# Interface mutations in a nanobody designed against CheY

Target sequence (CheY): MTTKRILIIDDDDGVREIIQMCLEVAGGWEVITACCGSDGLDLAQKAQPDAILLDVMMPEMDGATTFKYLQANPETQHIPTILLTAKAKMSEKQQFIQLGVTGVITKPFEAMDLVNQIRTLLQWTE

Starting nanobody (VHH) sequence: QVQLVESGGGLVQPGGSLRLSCAASGFTFSRFLMTWVRQAPGKGPEWIADINSLGRIARDDSTKGRFTISRDNAKNTLYLQMTSLKPEDTALYYCTALGYSEGESREPLEYRGPGTQVTVSS

Here is the predicted structure of the unmutated complex.
């Protein structure tokens, strides 16, 4: 039985800590975190998480750009990535989906809803 | 020496088709994310599509049914098949390559070709 590992890339310390707690407690997953896109790229390669939760709106390197770099690296391009966005409009979600991400989750969310969406998008049973 | 050279552009009638090529040399083409971008006069660059080293494609919805990206790693060549061309497709089309240096110092590498002009006019 292998515990799944999720990397959270989000520049908001409070949001990042809340998501980490939700995934650890409600999801039973191992969580590692990065506070910016560049650190997230390094950690994705070094730690080889089973999935990445990536915030869209970050200073300096936004989530779309971070995802492009993940796709440009043969050592990280296989890791499924879910974008987190406050933008709820369908046209904005479609713009993210066409980038090739595994899915998009809209903020705000409740803890159990977040875990269930991740399981659905990644097709995880536990 | 790194080189990206686009070809296949030209003048074409509305409704026509073109196949663009981007020939690459001087880097390990098969490991790079390859992208087609276009830029019309007075406008900013527009992303069209990209294809990663595993062959996964991401593409803009506005040209999705008309433009198809592909790559041939054996020939170090990226392609863009364009059909049902419209006057608004008139632009300079260029390829970019995004990847990382080999070895322990993994610096991002980005290369860009000079582009090939596509003009759609009667």
């Amino acid at each position: 039985m292998t515990t799944k590992r999720i990397l959270i890339i989000d520049d908001d310390d409070g949001v990042r800590e809340i998501i980490q707690m939700c995934l650890e407690v409600a999801g039973g997953w191992e969580v590692i975190t990065a506070c910016c896109g560049s650190d997230g790229l390094d950690l994705a390669q070094k730690a080889q998480p089973d999935a990445i939760l990536l915030d869209v709106m970050m200073p300096e390197m936004d989530g779309a750009t971070t995802f492009k770099y993940l796709q440009a690296n043969p050592e990280t391009q296989h890791i499924p990535t879910i974008l987190l966005t406050a933008k709820a409009k369908m046209s904005e979600k479609q713009q993210f989906i066409q980038l090739g991400v595994t899915g998009v989750i809209t903020k705000p969310f409740e803890a159990m809803d977040l875990v269930n969406q991740i399981r659905t998008l990644l097709q995880w049973t536990e | 020496q790194v080189q990206l050279v686009e070809s296949g552009g030209g003048l074409v009638q509305p409704g026509g088709s073109l196949r663009l090529s981007c020939a690459a040399s001087g880097f390990t083409f098969s490991r790079f994310l390859m992208t087609w971008v276009r830029q019309a006069p007075g406008k900013g660059p527009e992303w069209i599509a990209d294809i990663n080293s595993l062959g996964r494609i991401a593409r803009d919805d506005s040209t999705k049914g008309r433009f198809t990206i592909s790559r041939d790693n054996a020939k170090n060549t990226l392609y863009l098949q364009m059909t049902s061309l419209k006057p608004e497709d008139t632009a300079l089309y260029y390829c970019t390559a995004l990847g990382y240096s080999e070895g322990e110092s993994r610096e991002p590498l980005e290369y860009r070709g000079p582009g090939t002009q596509v003009t759609v006019s009667s």

The starting nanobody lay across helices and loops of CheY. Its CDR3 covered target Y69, A72 and N73 and reached Q45, while CDR1 met target A72 and P74. CDR2 and the adjoining framework engaged target Q71, Q77, Q98 and L99. Residues were numbered sequentially along each chain, without an antibody numbering scheme.

All structures and effects on binding were computed rather than measured. Each mutant was made from, and compared with, the best design at that point, termed the parent.

## CDR1 and CDR3 around target Y69–P74 and Q45

L33Y/Y100F changed two binder residues that rested on target A72, with Y100 also touching target Y69 and N73. The sequence containing these mutations was predicted to bind CheY far more loosely. No reliable pose emerged, so new contacts could not be assigned. Added bulk at position 33 or loss of the hydroxyl at 100 may have disturbed the fit.

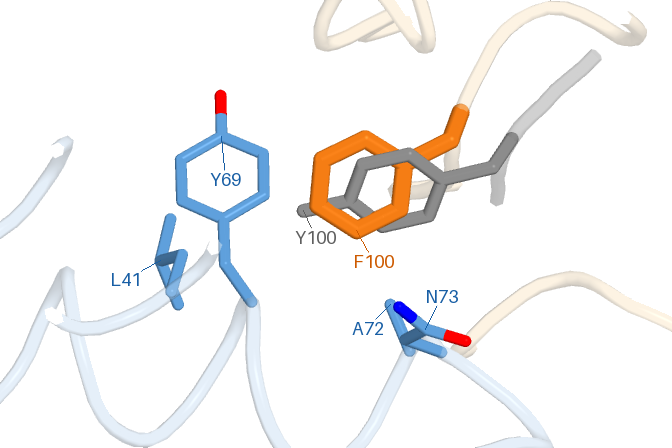
Y100F beside target L41, Y69, A72 and N73, with the old side chain in gray, the new one in orange and target residues in blue. Only one of the repeated predictions is pictured each time, with dashes for its possible hydrogen bonds; the discussion ignores those that don't recur across predictions.

E107K/L109V altered two CDR3 residues that made no consistent contact with CheY. The predicted result for binding was a large loss relative to the parent. The mutant could not be placed on the target with confidence, and direct contacts did not explain the loss. The charge reversal or the β-branched valine might have reshaped the loop.

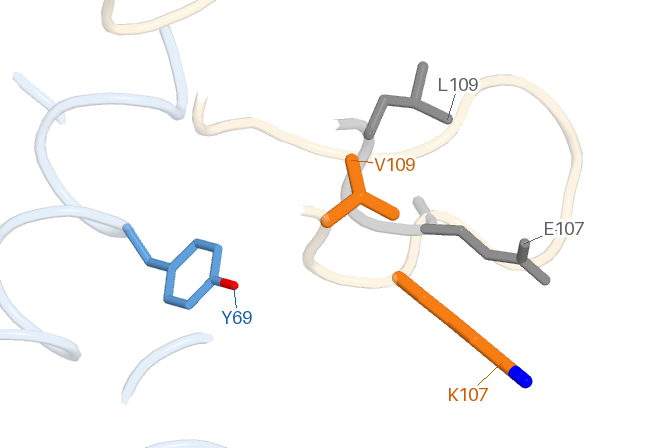
E107K and L109V, shown with target Y69.

R31M/G99Y replaced a CDR1 arginine lying against target P74 and a CDR3 glycine that grazed target A72. Following these mutations, CheY was expected to be bound far worse than by the parent. The binding geometry became uncertain, and the effect of removing the charge could not be separated from that of adding the ring.

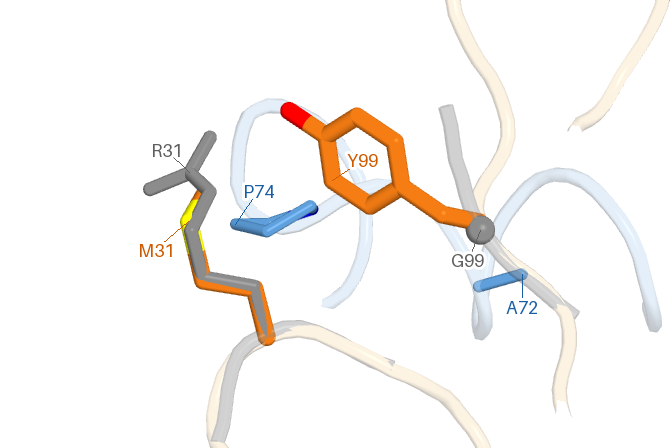
R31M and G99Y near target A72 and P74, with the mutant superimposed on the parent's pose.

In CDR3, R106S/P108M replaced an arginine hydrogen-bonded to target Q45 and a proline packed against target Y69. Per the model, the pair probably impaired recognition of CheY severely. M108 still met Y69, but S106 had no steady partner, and binder Y100 lost its own packing against Y69. The rigid proline may have helped hold the loop, and thus Y100, in place.

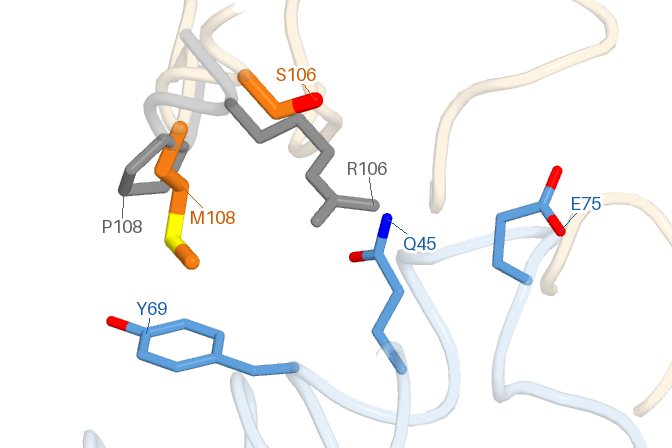
R106S and P108M with target Q45, Y69 and E75.

G99R/E102S, again made from the starting design, changed the glycine beside target A72 and a CDR3 glutamate with no stable target contact. Relative to the parent, it made the nanobody a far better predicted binder, and both mutations were carried forward.

S102 hydrogen-bonded to target D42 and Q45, whereas R99 only brushed target A72 and P74. Binder Y100 left target N73, gaining packing against L41 and a backbone-to-backbone hydrogen bond with A72. Binder R106 now lay against target S38, with salt bridges to D39 and D42. Removing a negative charge may have let CDR3 approach this acidic helix, and replacing the glycine may have steadied the loop, but neither effect was isolated.

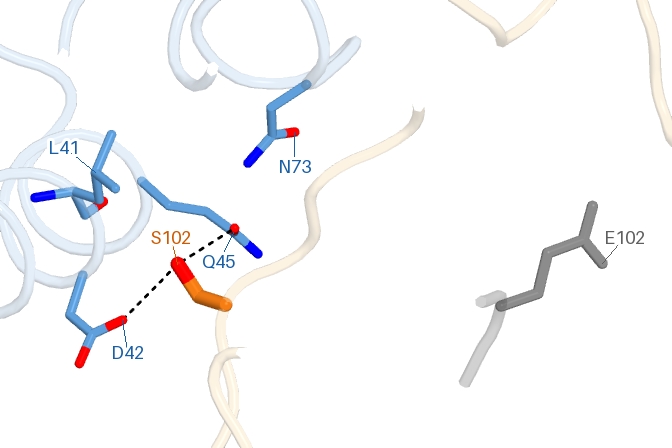
E102S with target L41, D42, Q45 and N73, the earlier binder being superimposed on the mutant's pose.

## CDR1 and CDR2 at target A72 and Q98

L33I/R59Y changed the CDR1 leucine, now packed against target Q71 and A72, and a CDR2 arginine in marginal contact with target Q98. Owing to these mutations, the modelled interaction was greatly undermined. No dependable pose was obtained. Branching closer to the backbone at 33, or an aromatic ring at 59, may have been hard to accommodate.

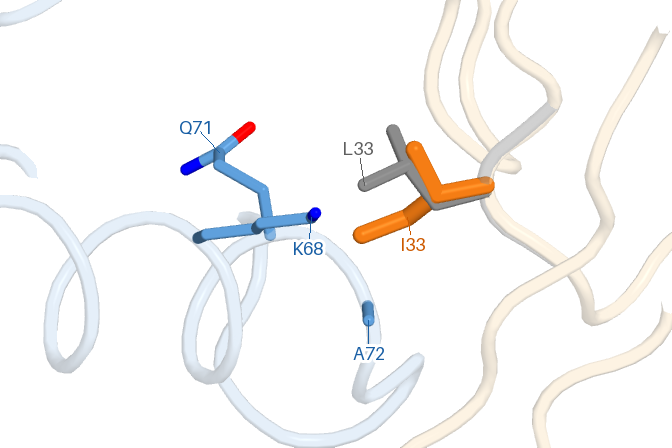
L33I with target K68, Q71 and A72, the mutant being overlaid on the parent's pose.

## CDR3 and CDR1 along target S38–K46 and K68–P74

S101D replaced a CDR3 serine that lightly touched target Q45 and N73. The sequence containing it was predicted to bind with about unchanged tightness, and the parent was retained. D101 made no persistent contact, suggesting that the serine's light contacts contributed little.

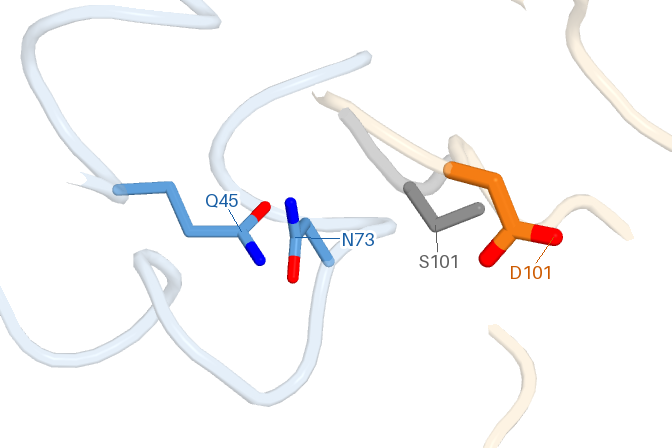
S101D with target Q45 and N73.

R31V/P108W replaced the binder residues resting on target P74 and Y69, respectively. For this mutant, computed binding showed a large loss relative to the parent. Each new side chain only skimmed its partner, although binder R99 now packed against P74. Valine was perhaps too short, and tryptophan, despite its size, apparently could not reproduce the proline's close fit.

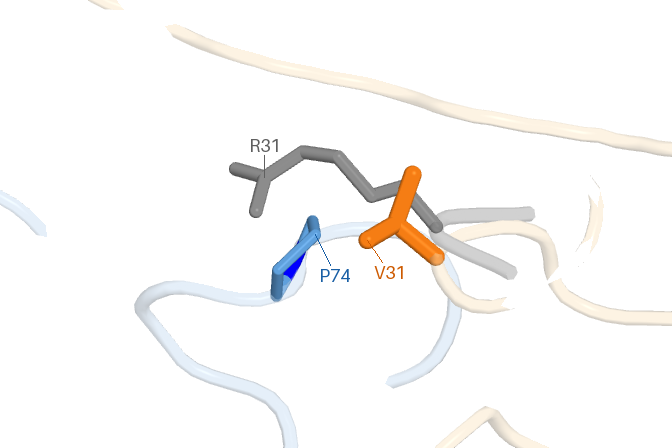
R31V beside target P74.

R99G/R106S restored the glycine where arginine had brushed target A72 and P74, and removed the side chain engaging target S38, D39 and D42. After these changes, the target was predicted to be bound far worse than by the parent. G99 grazed A72, and S106 made no lasting contact. Binder Y100 slipped from target L41 and Y69 to N73. In CDR2, L54 lost target H78, while N52 gained a hydrogen bond to target Q77. These scattered changes suggested that the nanobody had shifted, so the missing salt bridges were not necessarily the cause.

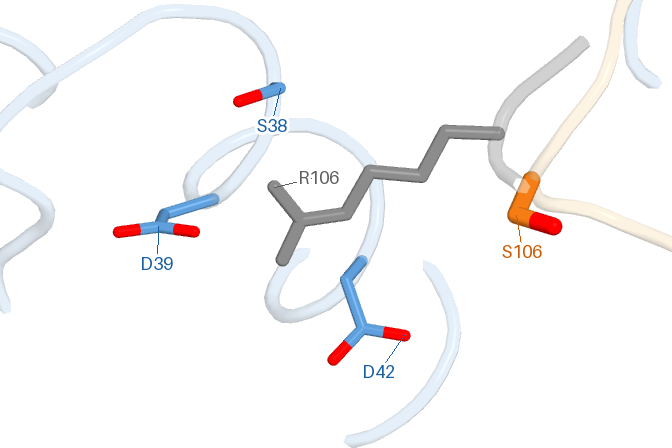
R106S with target S38, D39 and D42.

L98I/R106Y changed a CDR3 leucine seated against target K68, Y69 and A72, together with the same salt-bridging arginine. According to the model, recognition of CheY was probably much impaired. I98 kept K68 and A72 but lost Y69, and Y106 found no stable partner. Leucine's shape may have been needed to reach Y69, although the tyrosine could also have contributed.

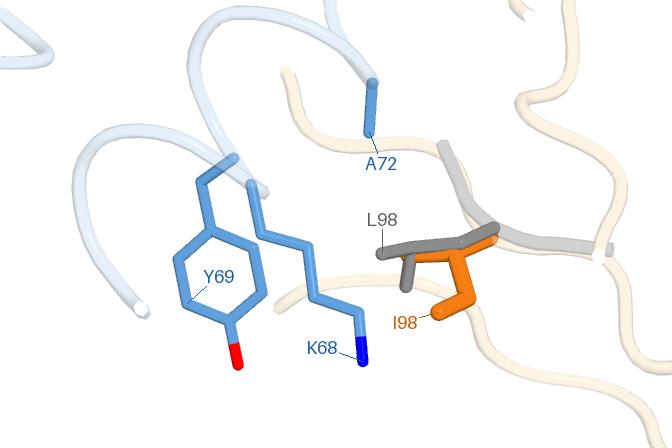
L98I with target K68, Y69 and A72.

L98S/S102E replaced that leucine and the serine hydrogen-bonded to target D42 and Q45. Compared with the parent, the mutant was a far poorer predicted binder. S98 kept only glancing contact with target K68 and A72, and binder D61 lost its backbone hydrogen bond to target Q98. E102 formed a salt bridge with target K46 but pressed against the like-charged D42. Lost hydrophobic packing and charge repulsion were both plausible causes.

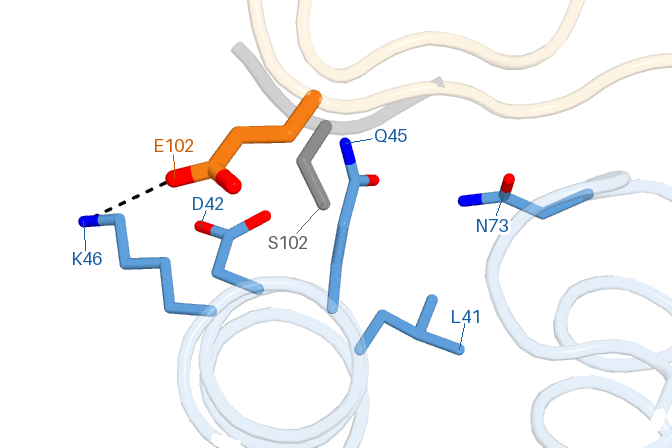
S102E with target L41, D42, Q45, K46 and N73.

## CDR2 and the framework at target Q77 and Q94–L99

R59S shortened the CDR2 arginine that only just reached target Q98. The mutation reinforced the modelled interaction, and this mutant became the parent. S59 itself still made little contact, but in the framework W47 gained packing against target L99 and D61 gained a hydrogen bond to target Q94. The smaller side chain probably let its neighbours settle against this helix.

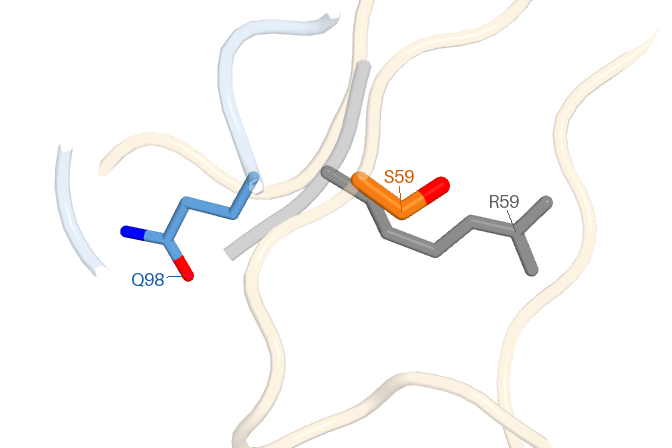
R59S beside target Q98.

L54A/S101F changed a CDR2 leucine lying on target Q77 and H78 and the CDR3 serine that grazed target N73. The sequence containing both was predicted to bind more tightly and was adopted as the parent. A54 scarcely reached Q77, and F101 had no consistent partner. Binder D61 gained packing against target Q98, and binder R106 a hydrogen bond to target S38. Binder S102, however, lost hydrogen bonds to target L41 and D42, along with its backbone bond to Q45. These mixed changes did not clearly explain the gain or assign it to either mutation.

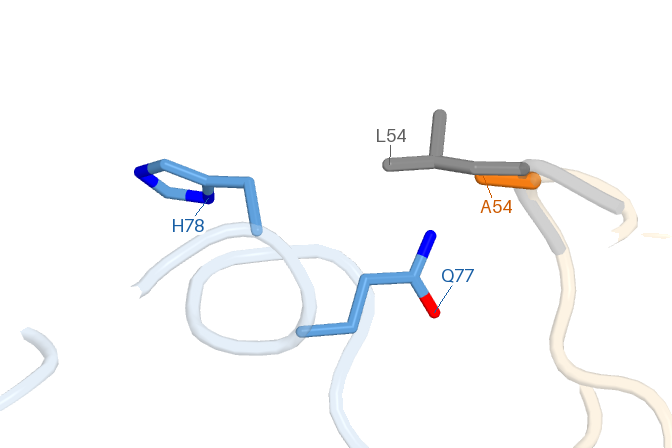
L54A with target Q77 and H78.

## CDR3 at the target S38–Q45 helix

S102A removed the hydroxyl from a binder serine that packed against target D42 and still hydrogen-bonded to Q45. The predicted result for binding was approximate parity with the parent, and the mutation was not kept. A102 packed against Q45 instead. Being small and uncharged therefore seemed to matter more here than hydrogen bonding.

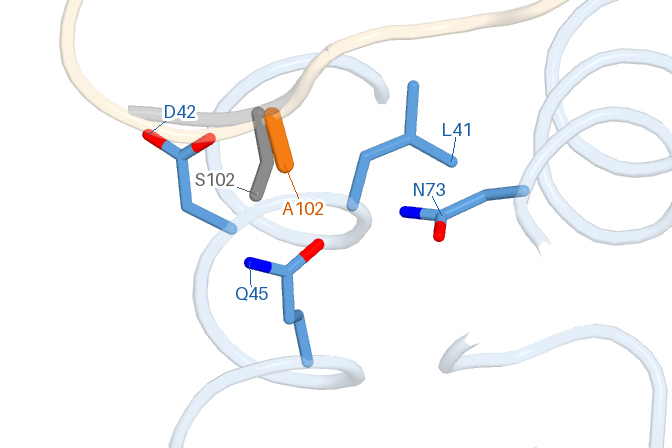
S102A with target L41, D42, Q45 and N73.

R106S, made alone, removed the binder arginine that hydrogen-bonded to target S38 and formed salt bridges with D39 and D42. Following this mutation, CheY was expected to be bound about as well as by the parent, which was retained. S106 hydrogen-bonded to D42, and binder S102 gained packing against target Q45. The salt bridges thus appeared dispensable, as solvent-exposed ion pairs often are. This pointed to P108M and R99G as the likelier causes of the earlier losses involving R106S, although those mutants had different parents.

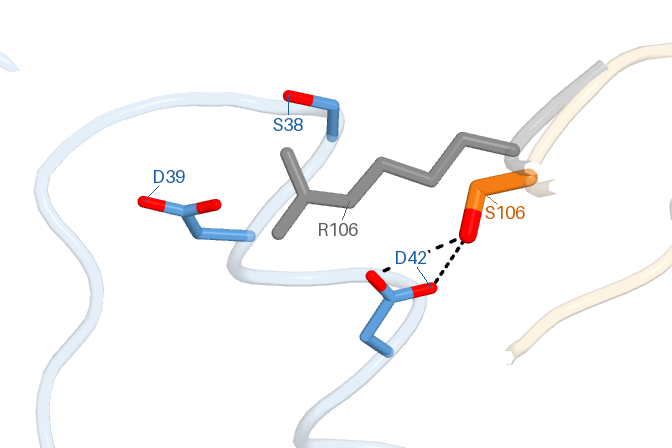
R106S beside target S38, D39 and D42.

## The whole interface

The best design carried L54A/R59S/G99R/S101F/E102S. Its interface was modelled with confidence, and it was predicted to bind far better than the starting nanobody.

Final sequence: QVQLVESGGGLVQPGGSLRLSCAASGFTFSRFLMTWVRQAPGKGPEWIADINSAGRIASDDSTKGRFTISRDNAKNTLYLQMTSLKPEDTALYYCTALRYFSGESREPLEYRGPGTQVTVSS

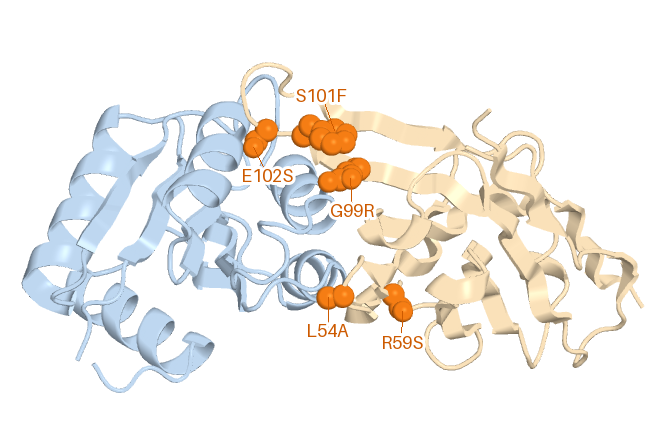
The final complex, with CheY in pale blue, the nanobody in pale orange and side chains that differ from the start as orange spheres.

The predictions favored a closely fitted hydrophobic center, with binder L33, L98, Y100 and P108 gathered around target Y69 and A72. Every mutant that altered one of these fared far worse, even with a conservative replacement, though each also carried a second mutation. The same held for binder R31, which finally packed against target P74 and formed a salt bridge with E75.

Toward the acidic D39/D42 helix, the predictions favored a small, neutral residue at binder position 102, accompanied by arginine at 99. Position 101 tolerated varied side chains, and 106 accepted arginine or serine in the final background. On the other flank they favored serine at 59, with binder W47, A58, D60 and D61 engaging target Q94, Q98 and L99. Alanine sufficed at 54, beside the polar contacts that binder N52 and S53, never mutated, made in the region of target Q71 and Q77. The changes to avoid, as far as paired mutations could show, were a negative charge at 102 next to target D42, an aromatic ring at 59, and any reshaping of the hydrophobic center.